The target is dephospho-CoA kinase from an unclassified Mycoplasma, in a sequence that may be only one domain of the protein. The binder is a 64-residue minibinder built from three helices. Every structure and every outcome described here comes from computation; none has been measured in a lab.

Target sequence: MNLERISNHSTAICGEINVGKTTLINELKKMGYKTLILDDYVNYLYQNNNDLINEFKNKIGNFILENNKISKELLKKYILDDFNNIYKLEEIIYPYISNHLINNKYDFVEIPVLESKKIDFSGFFKYVVVVHKKTKFLVENQLINWLNNKNNYIIDRKRKNTNLKFVDIYNDNHDISKKIKKILVKTQ

Starting binder: MNFAEKLLDYIRENASKISLEELFEHVDELMEESGFSEDDFEDDDDDPFELVFDVLRFFFFFLR

In silico complex, binder last:
């Protein structure tokens, strides 16, 4: 294991769907912290990383490319033809994310996938900020509730890891400065 | 025939046509029409709802 990874003070920002994680990380960026939004990085890879593009071509096929770049619309069609194709895509993409995190030191990383059956990204972080929606509504979309509950369960299992320190942020839409202060006091 | 398969079919037919927000709004209607509720979602290794979760997460993370 690389000792630099263990001593990395990087912070993951994760949590419930549509709870304002990107707003928080953009505010941290404005304050001068080094930040990463992983879906933006994956989109950058689709357009610019020749190793990934060639790997998609060789393992999946030329039909996934548009103008010699990976097309999200063609990826969507590939997945809609057979939903199990996502696992093949993840196996190709995840190592590029891991290598990027190994070779780059970020203060904050927005990451929706802290752990899956195939990969555990939690080893790249010392701190995990979990952003919660305030659950004051009695009626909510059942599929979203299920997705959030399943994601929360996965995160909750990681709370037993003594090498990780957790910060819970409840998004109430009113005081971003207070939320940022709590994040900075706990992680910096 | 089962609800997970119906949901995957609904995603297949609609995910290129509507936003994920619209898809979520219509899922409650689909669940009512099919006689399913949140309690019918089960969490085990061979659960077809695991595939639904992984698909929706992939769309949010990699295809947004």
């Amino acid at each position: 294991m690389n000792l630099e990874r263990i001593s990395n003070h990087s912070t993951a920002i994760c949590g419930e769907i549509n709870v304002g994680k990107t707003t928080l990380i953009n505010e941290l960026k404005k304050m001068g912290y080094k930040t990463l939004i992983l879906d933006d990085y994956v989109n950058y890879l689709y357009q610019n990383n020749n190793d990934l593009i060639n790997e998609f071509k060789n393992k999946i096929g030329n039909f996934i490319l548009e103008n010699n770049k990976i097309s999200k619309e063609l990826l969507k069609k590939y997945i809609l033809d057979d939903f199990n194709n996502i696992y093949k895509l993840e196996e190709i993409i995840y190592p590029y994310i891991s290598n990027h995190l190994i070779n780059n030191k970020y203060d904050f990383v927005e990451i929706p996938v802290l752990e899956s059956k195939k990969i555990d990204f939690s080893g790249f972080f010392k701190y995990v900020v979990v952003v919660h929606k305030k659950t004051k509504f009695l009626v909510e979309n059942q599929l979203i509730n299920w997705l959030n509950n399943k994601n929360n369960y996965i995160i909750d299992r990681k709370r037993k890891n003594t090498n990780l320190k957790f910060v819970d942020i409840y998004n109430d839409n009113h005081d971003i400065s207070k939320k940022i202060k709590k994040i900075l006091v706990k992680t910096q | 025939m089962n609800f997970a398969e119906k949901l995957l079919d609904y995603i297949r037919e609609n995910a290129s046509k509507i936003s994920l927000e619209e898809l979520f709004e219509h899922v409650d209607e689909l669940m009512e029409e099919s006689g399913f509720s949140e309690d019918d979602f089960e969490d085990d290794d061979d659960d077809p709802f695991e595939l639904v979760f992984d698909v929706l997460r992939f769309f949010f993370f990699f295809l947004r």

The starting design sits across two helical stretches of the target, one running roughly from K72 to Y94 and the other from Q142 to I154. The binder's helix 3 does much of the work. It is rich in phenylalanine, and its side chains reach both stretches: F53 lies against the target's W146, L147, K150 and I154, while F58 meets I79, I86, L89, E90 and I93. Helix 1 adds L8, I11 and R12 around the target's F83. Helix 2 covers the start of the second stretch, where F24 and V27 meet L143 and D28 sits by N141 and Q142. An acidic loop joins helices 2 and 3, and its D43 forms a salt bridge with K150. This design is the first baseline.

## Candidate 1: E21K and E50L

The first candidate makes two swaps, E21K on helix 2 and E50L on helix 3. Predicted binding is essentially unchanged, so the baseline stays as it is.

Residue 21 has no steady contact with the target as either glutamate or lysine. Residue 50 is only marginally engaged, close to the target's K117 and K150 before and after. Leucine gives up glutamate's negative charge near those two lysines, but with contacts this slight there was probably little to lose.

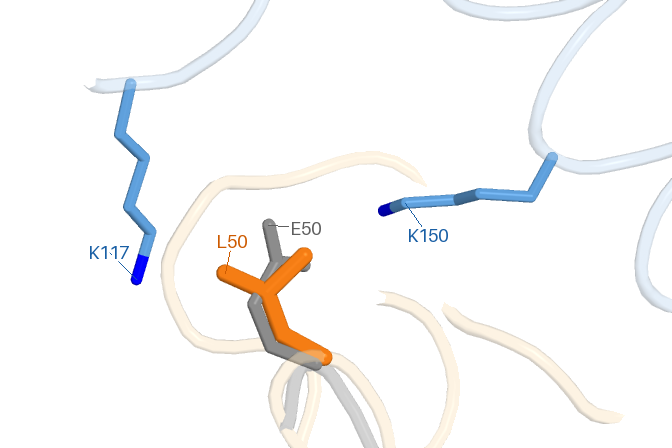
Binder swap E50L near target residues K117 and K150, with the old side chain in gray, the new one in orange and the target in blue. Here and below, any dashes link polar atoms that lie close in one sampled model; the text goes by what most predictions agree on, which may be fewer bonds.

## Candidate 2: D28S

The single swap here is D28S, on helix 2. It is a far better predicted binder, and it becomes the new baseline.

D28 touches the target's N141 and its side chain hydrogen-bonds to the backbone of Q142. S28 keeps both contacts and adds a hydrogen bond to the backbone of L143. Nearby, M31 gains contact with L143 and W146, although F24 loses its backbone hydrogen bond to N141. A likely reason is that serine is small and uncharged, so it can hydrogen-bond here without burying a negative charge.

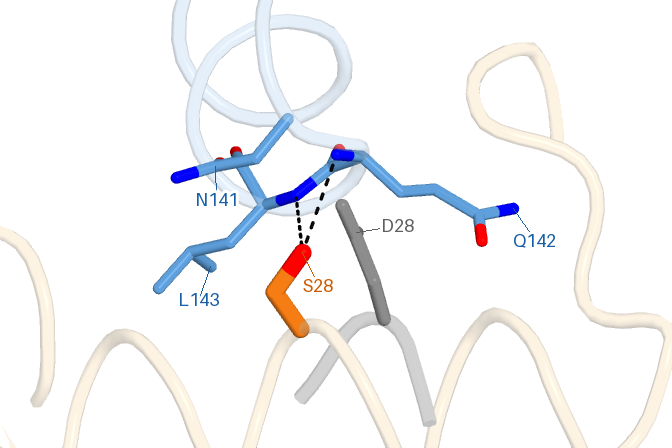
Binder swap D28S beside target residues N141, Q142 and L143, with the old binder laid onto the new pose.

## Candidate 3: A15L and E25D

Two swaps come together: A15L on helix 1 and E25D on helix 2. The pair is predicted to be damaging, and the baseline keeps A15 and E25.

A15 rests on the target's L80, and its backbone hydrogen-bonds to K76. L15 still rests on L80, but the backbone bond is gone. D25 gains a hydrogen bond to N141, while S28 loses its contact with that same residue and its bond to the backbone of L143. Leucine's extra bulk may disturb a close approach that alanine allows, though the two swaps cannot be separated.

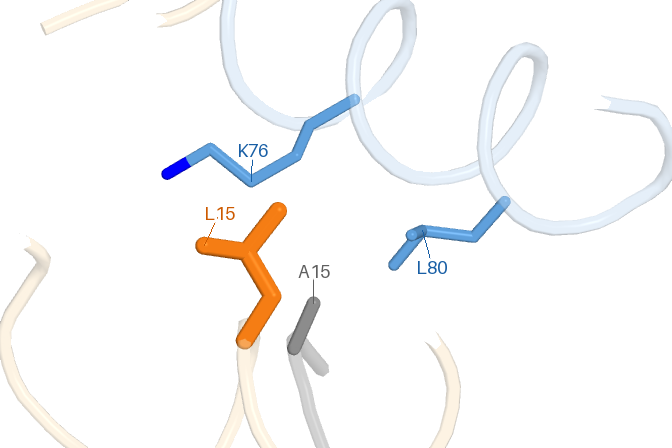
Binder swap A15L facing target residues K76 and L80.

## Candidate 4: F41N

F41N changes one residue in the loop between helices 2 and 3. It is predicted to be tolerated, with binding about the same, and F41 stays in the baseline.

F41 lies against the target's N149 and Y153, and N41 has no steady contact at all. Neighboring E38 and D39 also lose hydrogen bonds to N145 and N149. On contacts alone this looks like a loss, so they do not explain the result.

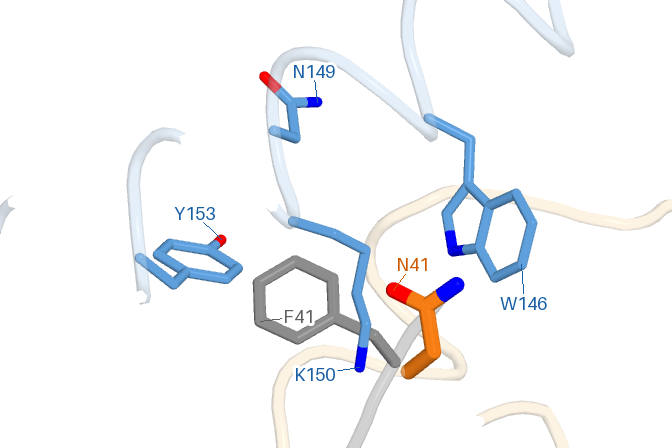
Binder swap F41N near target residues W146, N149, K150 and Y153.

## Candidate 5: I11M, I18Q, E38Q and L63K

Four swaps arrive at once: I11M on helix 1, I18Q in the loop after it, E38Q in the next loop and L63K near the end of helix 3. Together they make a far poorer predicted binder, and none is carried forward.

M11 still meets the target's F83, and Q38 keeps its hydrogen bonds to N145 and N149. Residue 18 has little contact either way. The clearest change is at 63, where leucine lies against K72, L75 and K76 and lysine has no steady contact. Placing a positive charge near two target lysines is a plausible source of trouble, but the group hides each swap's share.

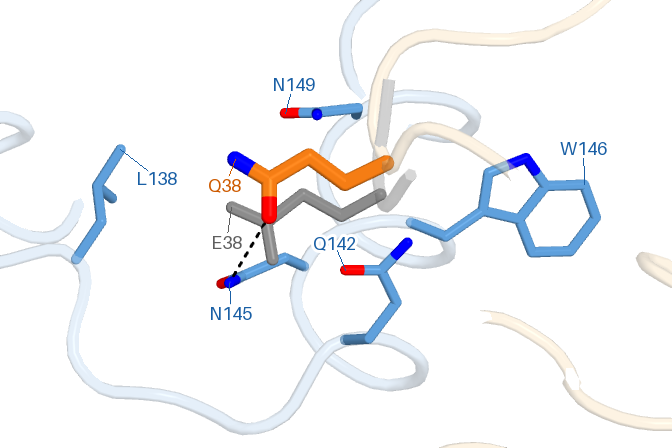
Binder swap E38Q near target residues L138, Q142, N145, W146 and N149.

## Candidate 6: R64N

R64N alters the binder's last residue. Predicted binding holds level, and R64 remains in the baseline.

In the baseline, R64 reaches the target's K72 through a backbone hydrogen bond, not through its side chain. N64 only grazes K72. Since the arginine side chain makes no listed contact, losing it probably costs little.

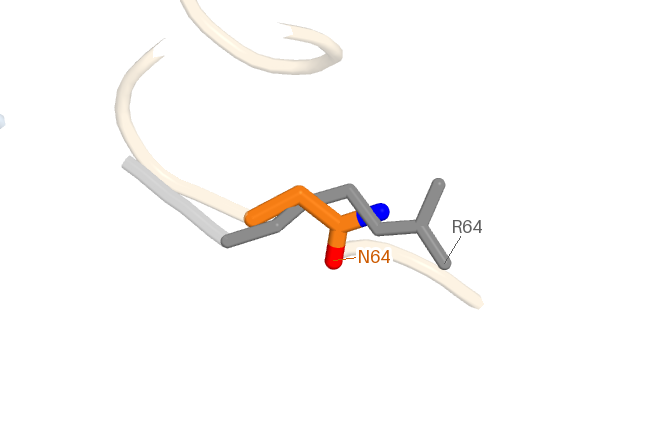
Binder swap R64N at the end of the chain, where no target residue is close enough to be drawn.

## Candidate 7: E38P, F53Y, V55Q and F61H

This candidate combines E38P in the loop with F53Y, V55Q and F61H on helix 3. Predicted binding is reduced, so the baseline is kept.

P38 loses the side-chain hydrogen bond to the target's N145 but keeps a backbone bond to N149. Y53 holds all of F53's contacts. H61 gives up I17, stays on P112 and gains a hydrogen bond to the target's D39. Q55 bonds to the backbone of F83 and touches I86 as well, yet it puts a polar group where valine met the greasy face of F83. That mismatch may contribute, but the swaps were made together.

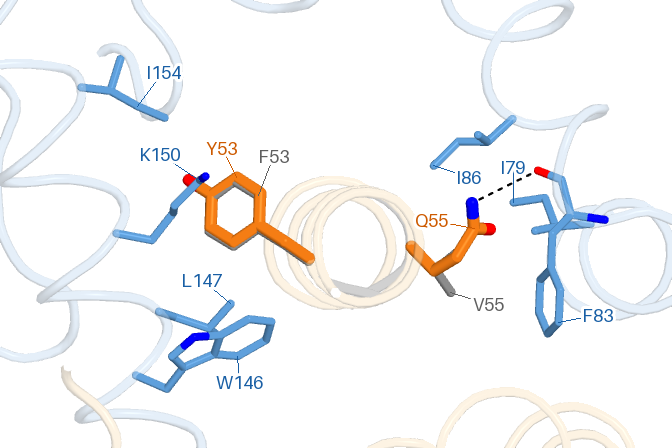
Binder swaps F53Y and V55Q among target residues I79, F83, I86, W146, L147, K150 and I154.

## Candidate 8: S16Q, E42M, F53I and F62L

The four swaps are S16Q on helix 1, E42M in the loop, and F53I and F62L on helix 3. The set is predicted to be tolerated, with no real change, and the baseline stands.

Q16 gains a hydrogen bond to the target's E73 and contact with K76, K77 and L80. M42 is as marginal as E42 was. I53 keeps W146 and L147 but loses K150 and I154, as expected of a smaller side chain. L62 keeps V42 and Y94, adds I93 and forms a backbone hydrogen bond to Y46. Gains and losses may simply offset one another.

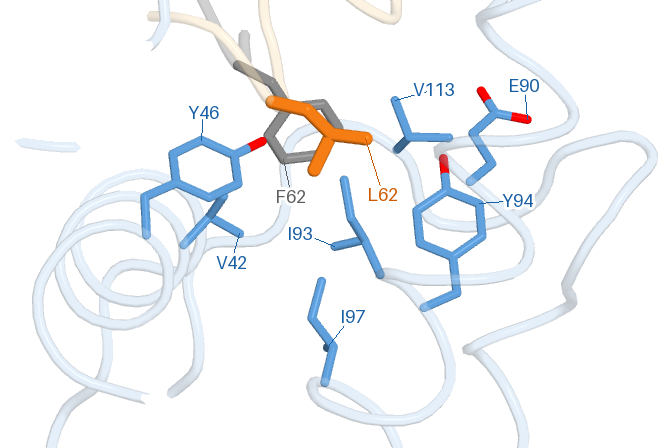
Binder swap F62L near target residues V42, Y46, E90, I93, Y94, I97 and V113.

## Candidate 9: I11E, R12W, D43L and D54F

Here I11E and R12W fall on helix 1, D43L in the loop and D54F on helix 3. This is a poorer predicted binder, and all four positions revert to the baseline.

E11 loses the target's F83 entirely, whereas W12 keeps F83 and adds L80. L43 trades Y153 for K150. F54 gives up D54's hydrogen bond to Y87 and lies against K117 instead. Glutamate is a poor match for a phenylalanine surface, which may explain part of the drop, but the other swaps could matter too.

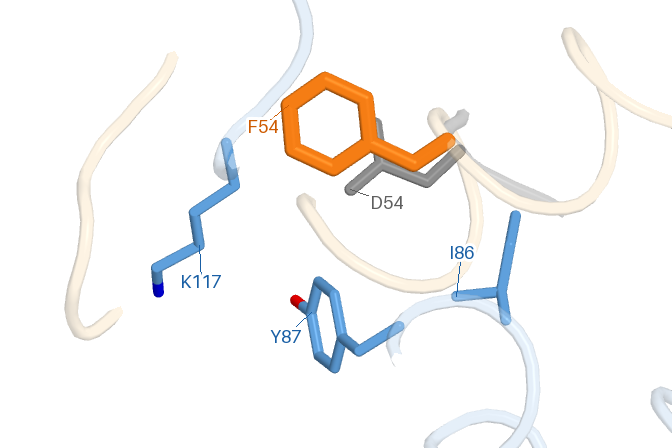
Binder swap D54F near target residues I86, Y87 and K117.

## Candidate 10: S16T, L20I, F59L and R64N

S16T on helix 1, L20I on helix 2, F59L on helix 3 and R64N at the end of the chain are tried together. Predicted binding is about the same, and the baseline does not move.

T16 rests on the target's K76, while I20 has no steady contact. L59 stays on K76 but loses I79, and N64 keeps the backbone hydrogen bond to K72. The exchanges at 59 and 20 are between hydrophobic side chains, which probably helps the group stay level.

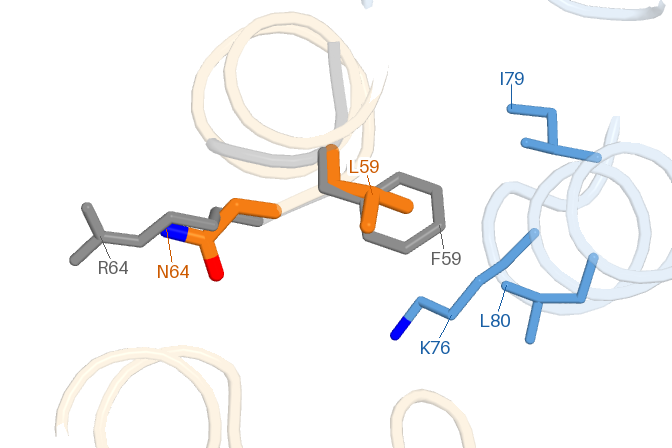
Binder swaps F59L and R64N near target residues K76, I79 and L80.

## Candidate 11: E50Q

E50Q is a single swap on helix 3. It leaves predicted binding unchanged, and E50 stays.

E50 forms a salt bridge with the target's K117. Q50 still touches K117 and hydrogen-bonds to K150 instead. One polar contact replaces another, which may be why the loss of charge has so little effect.

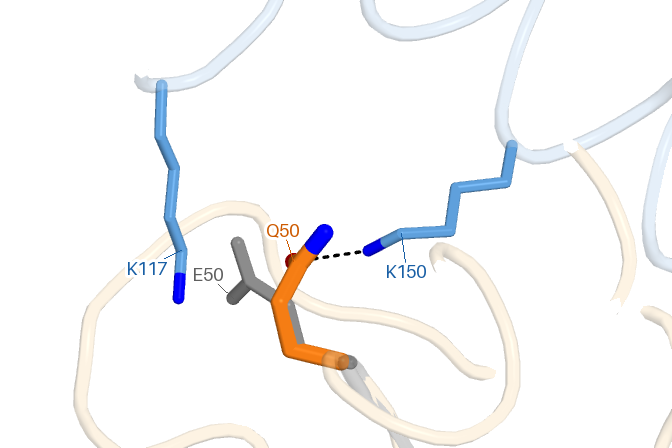
Binder swap E50Q near target residues K117 and K150.

## Candidate 12: E42A, L56F, F60Y and F61H

This group pairs E42A in the loop with L56F, F60Y and F61H on helix 3. It is a better predicted binder, and all four swaps enter the new baseline.

A42 is as lightly engaged as E42. F56 keeps the target's L143 and adds L147. Y60 remains on I17 and gains a hydrogen bond to N18, though it loses I144. H61 again exchanges I17 for a hydrogen bond to the target's D39 while staying on P112. Polar groups that keep an aromatic ring may suit this mixed patch, but no single swap can take the credit.

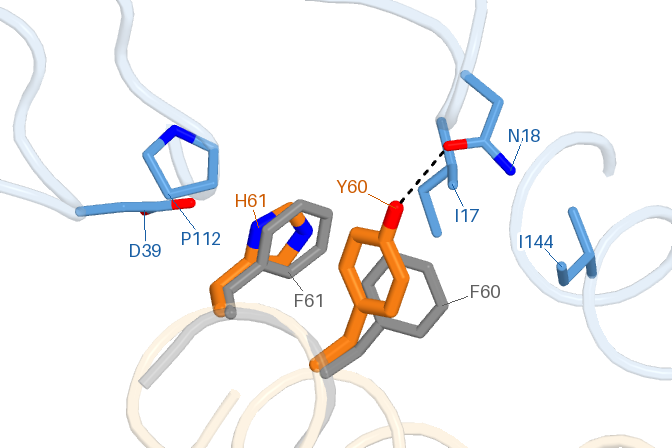
Binder swaps F60Y and F61H near target residues I17, N18, D39, P112 and I144.

## Candidate 13: D39A

D39A changes the binder's own D39, in the loop before helix 3. Predicted binding stays level, and the baseline retains the aspartate.

D39 hydrogen-bonds to the target's N149, and A39 has no steady contact. E38 also loses its bonds to N145 and N149. As these losses bring no predicted penalty, the polar contacts at this edge probably contribute little.

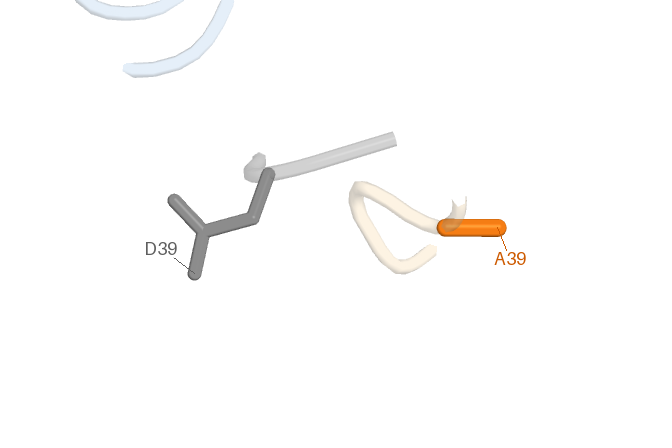
Binder swap D39A with the old binder laid onto the new pose, where no target residue is close enough to be drawn.

## Candidate 14: F36E

F36E sits in the same loop. The swap is predicted to be damaging, and F36 is kept.

F36 lies against the target's W146, while E36 has no steady contact. E38 loses its contacts with N145 and N149 too, but candidate 13 loses the same ones without harm. That points to the missing contact between F36 and W146, where a charged side chain is a poor substitute for an aromatic one.

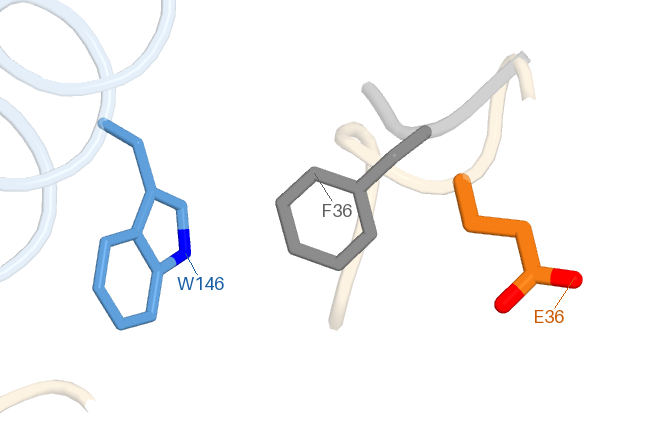
Binder swap F36E near target residue W146.

## Candidate 15: F49L and V55I

The two swaps are F49L and V55I, both on helix 3. Predicted binding is improved, and both join the baseline.

L49 still meets the target's W146, and I55 still meets F83. Elsewhere, I18 gains a backbone hydrogen bond to K76 and L20 gains contact with K76, while D47 loses a salt bridge with K150. Isoleucine may fill the space by F83 a little better than valine, but the contacts do not show which swap matters.

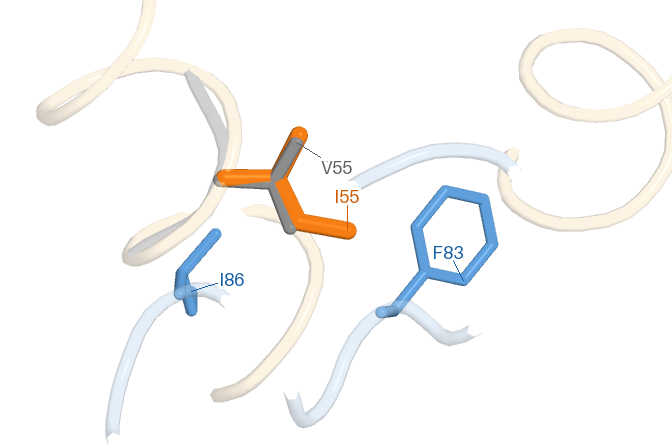
Binder swap V55I near target residues F83 and I86.

## The final design and what this target wants

The last baseline is the best design overall, and it is predicted to bind far better than the start. It carries D28S, E42A, F49L, V55I, L56F, F60Y and F61H.

Final binder: MNFAEKLLDYIRENASKISLEELFEHVSELMEESGFSEDDFADDDDDPLELVFDIFRFFYHFLR

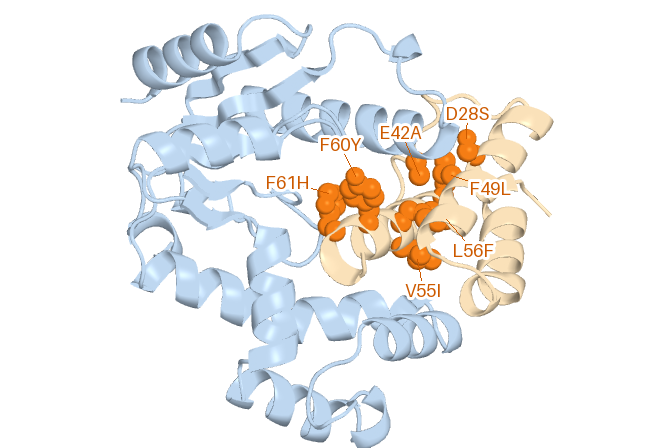
The whole final complex, with the target in pale blue, the binder in pale orange and the side chains that differ from the start as orange spheres.

The predictions favor a binder that lays a hydrophobic helix 3 between the target's two helical stretches. Positions 49, 53 and 56 meet W146, L147 or both, and hydrophobic side chains serve there. Position 55 faces F83 and seems to want a branched aliphatic residue, since isoleucine appears in an improved pair and glutamine in a weakened group. Position 63 should probably stay leucine, away from added positive charge beside K72 and K76. At 60 and 61, tyrosine and histidine are good choices in the final setting, though histidine also appears in a group that fared worse.

The clearest single lesson is at 28, where serine is strongly preferred to aspartate beside N141 and Q142. F36 is the other, since glutamate there forfeits W146. On helix 1, a small residue at 15 and a hydrophobic one at 11 look sensible, but both rest on combined swaps. Positions 39, 41, 50 and 64 tolerate the single changes tried, so they offer room to adjust other properties. What to avoid, on these predictions, is charge set against the target's greasy surfaces and extra bulk where the helices sit close.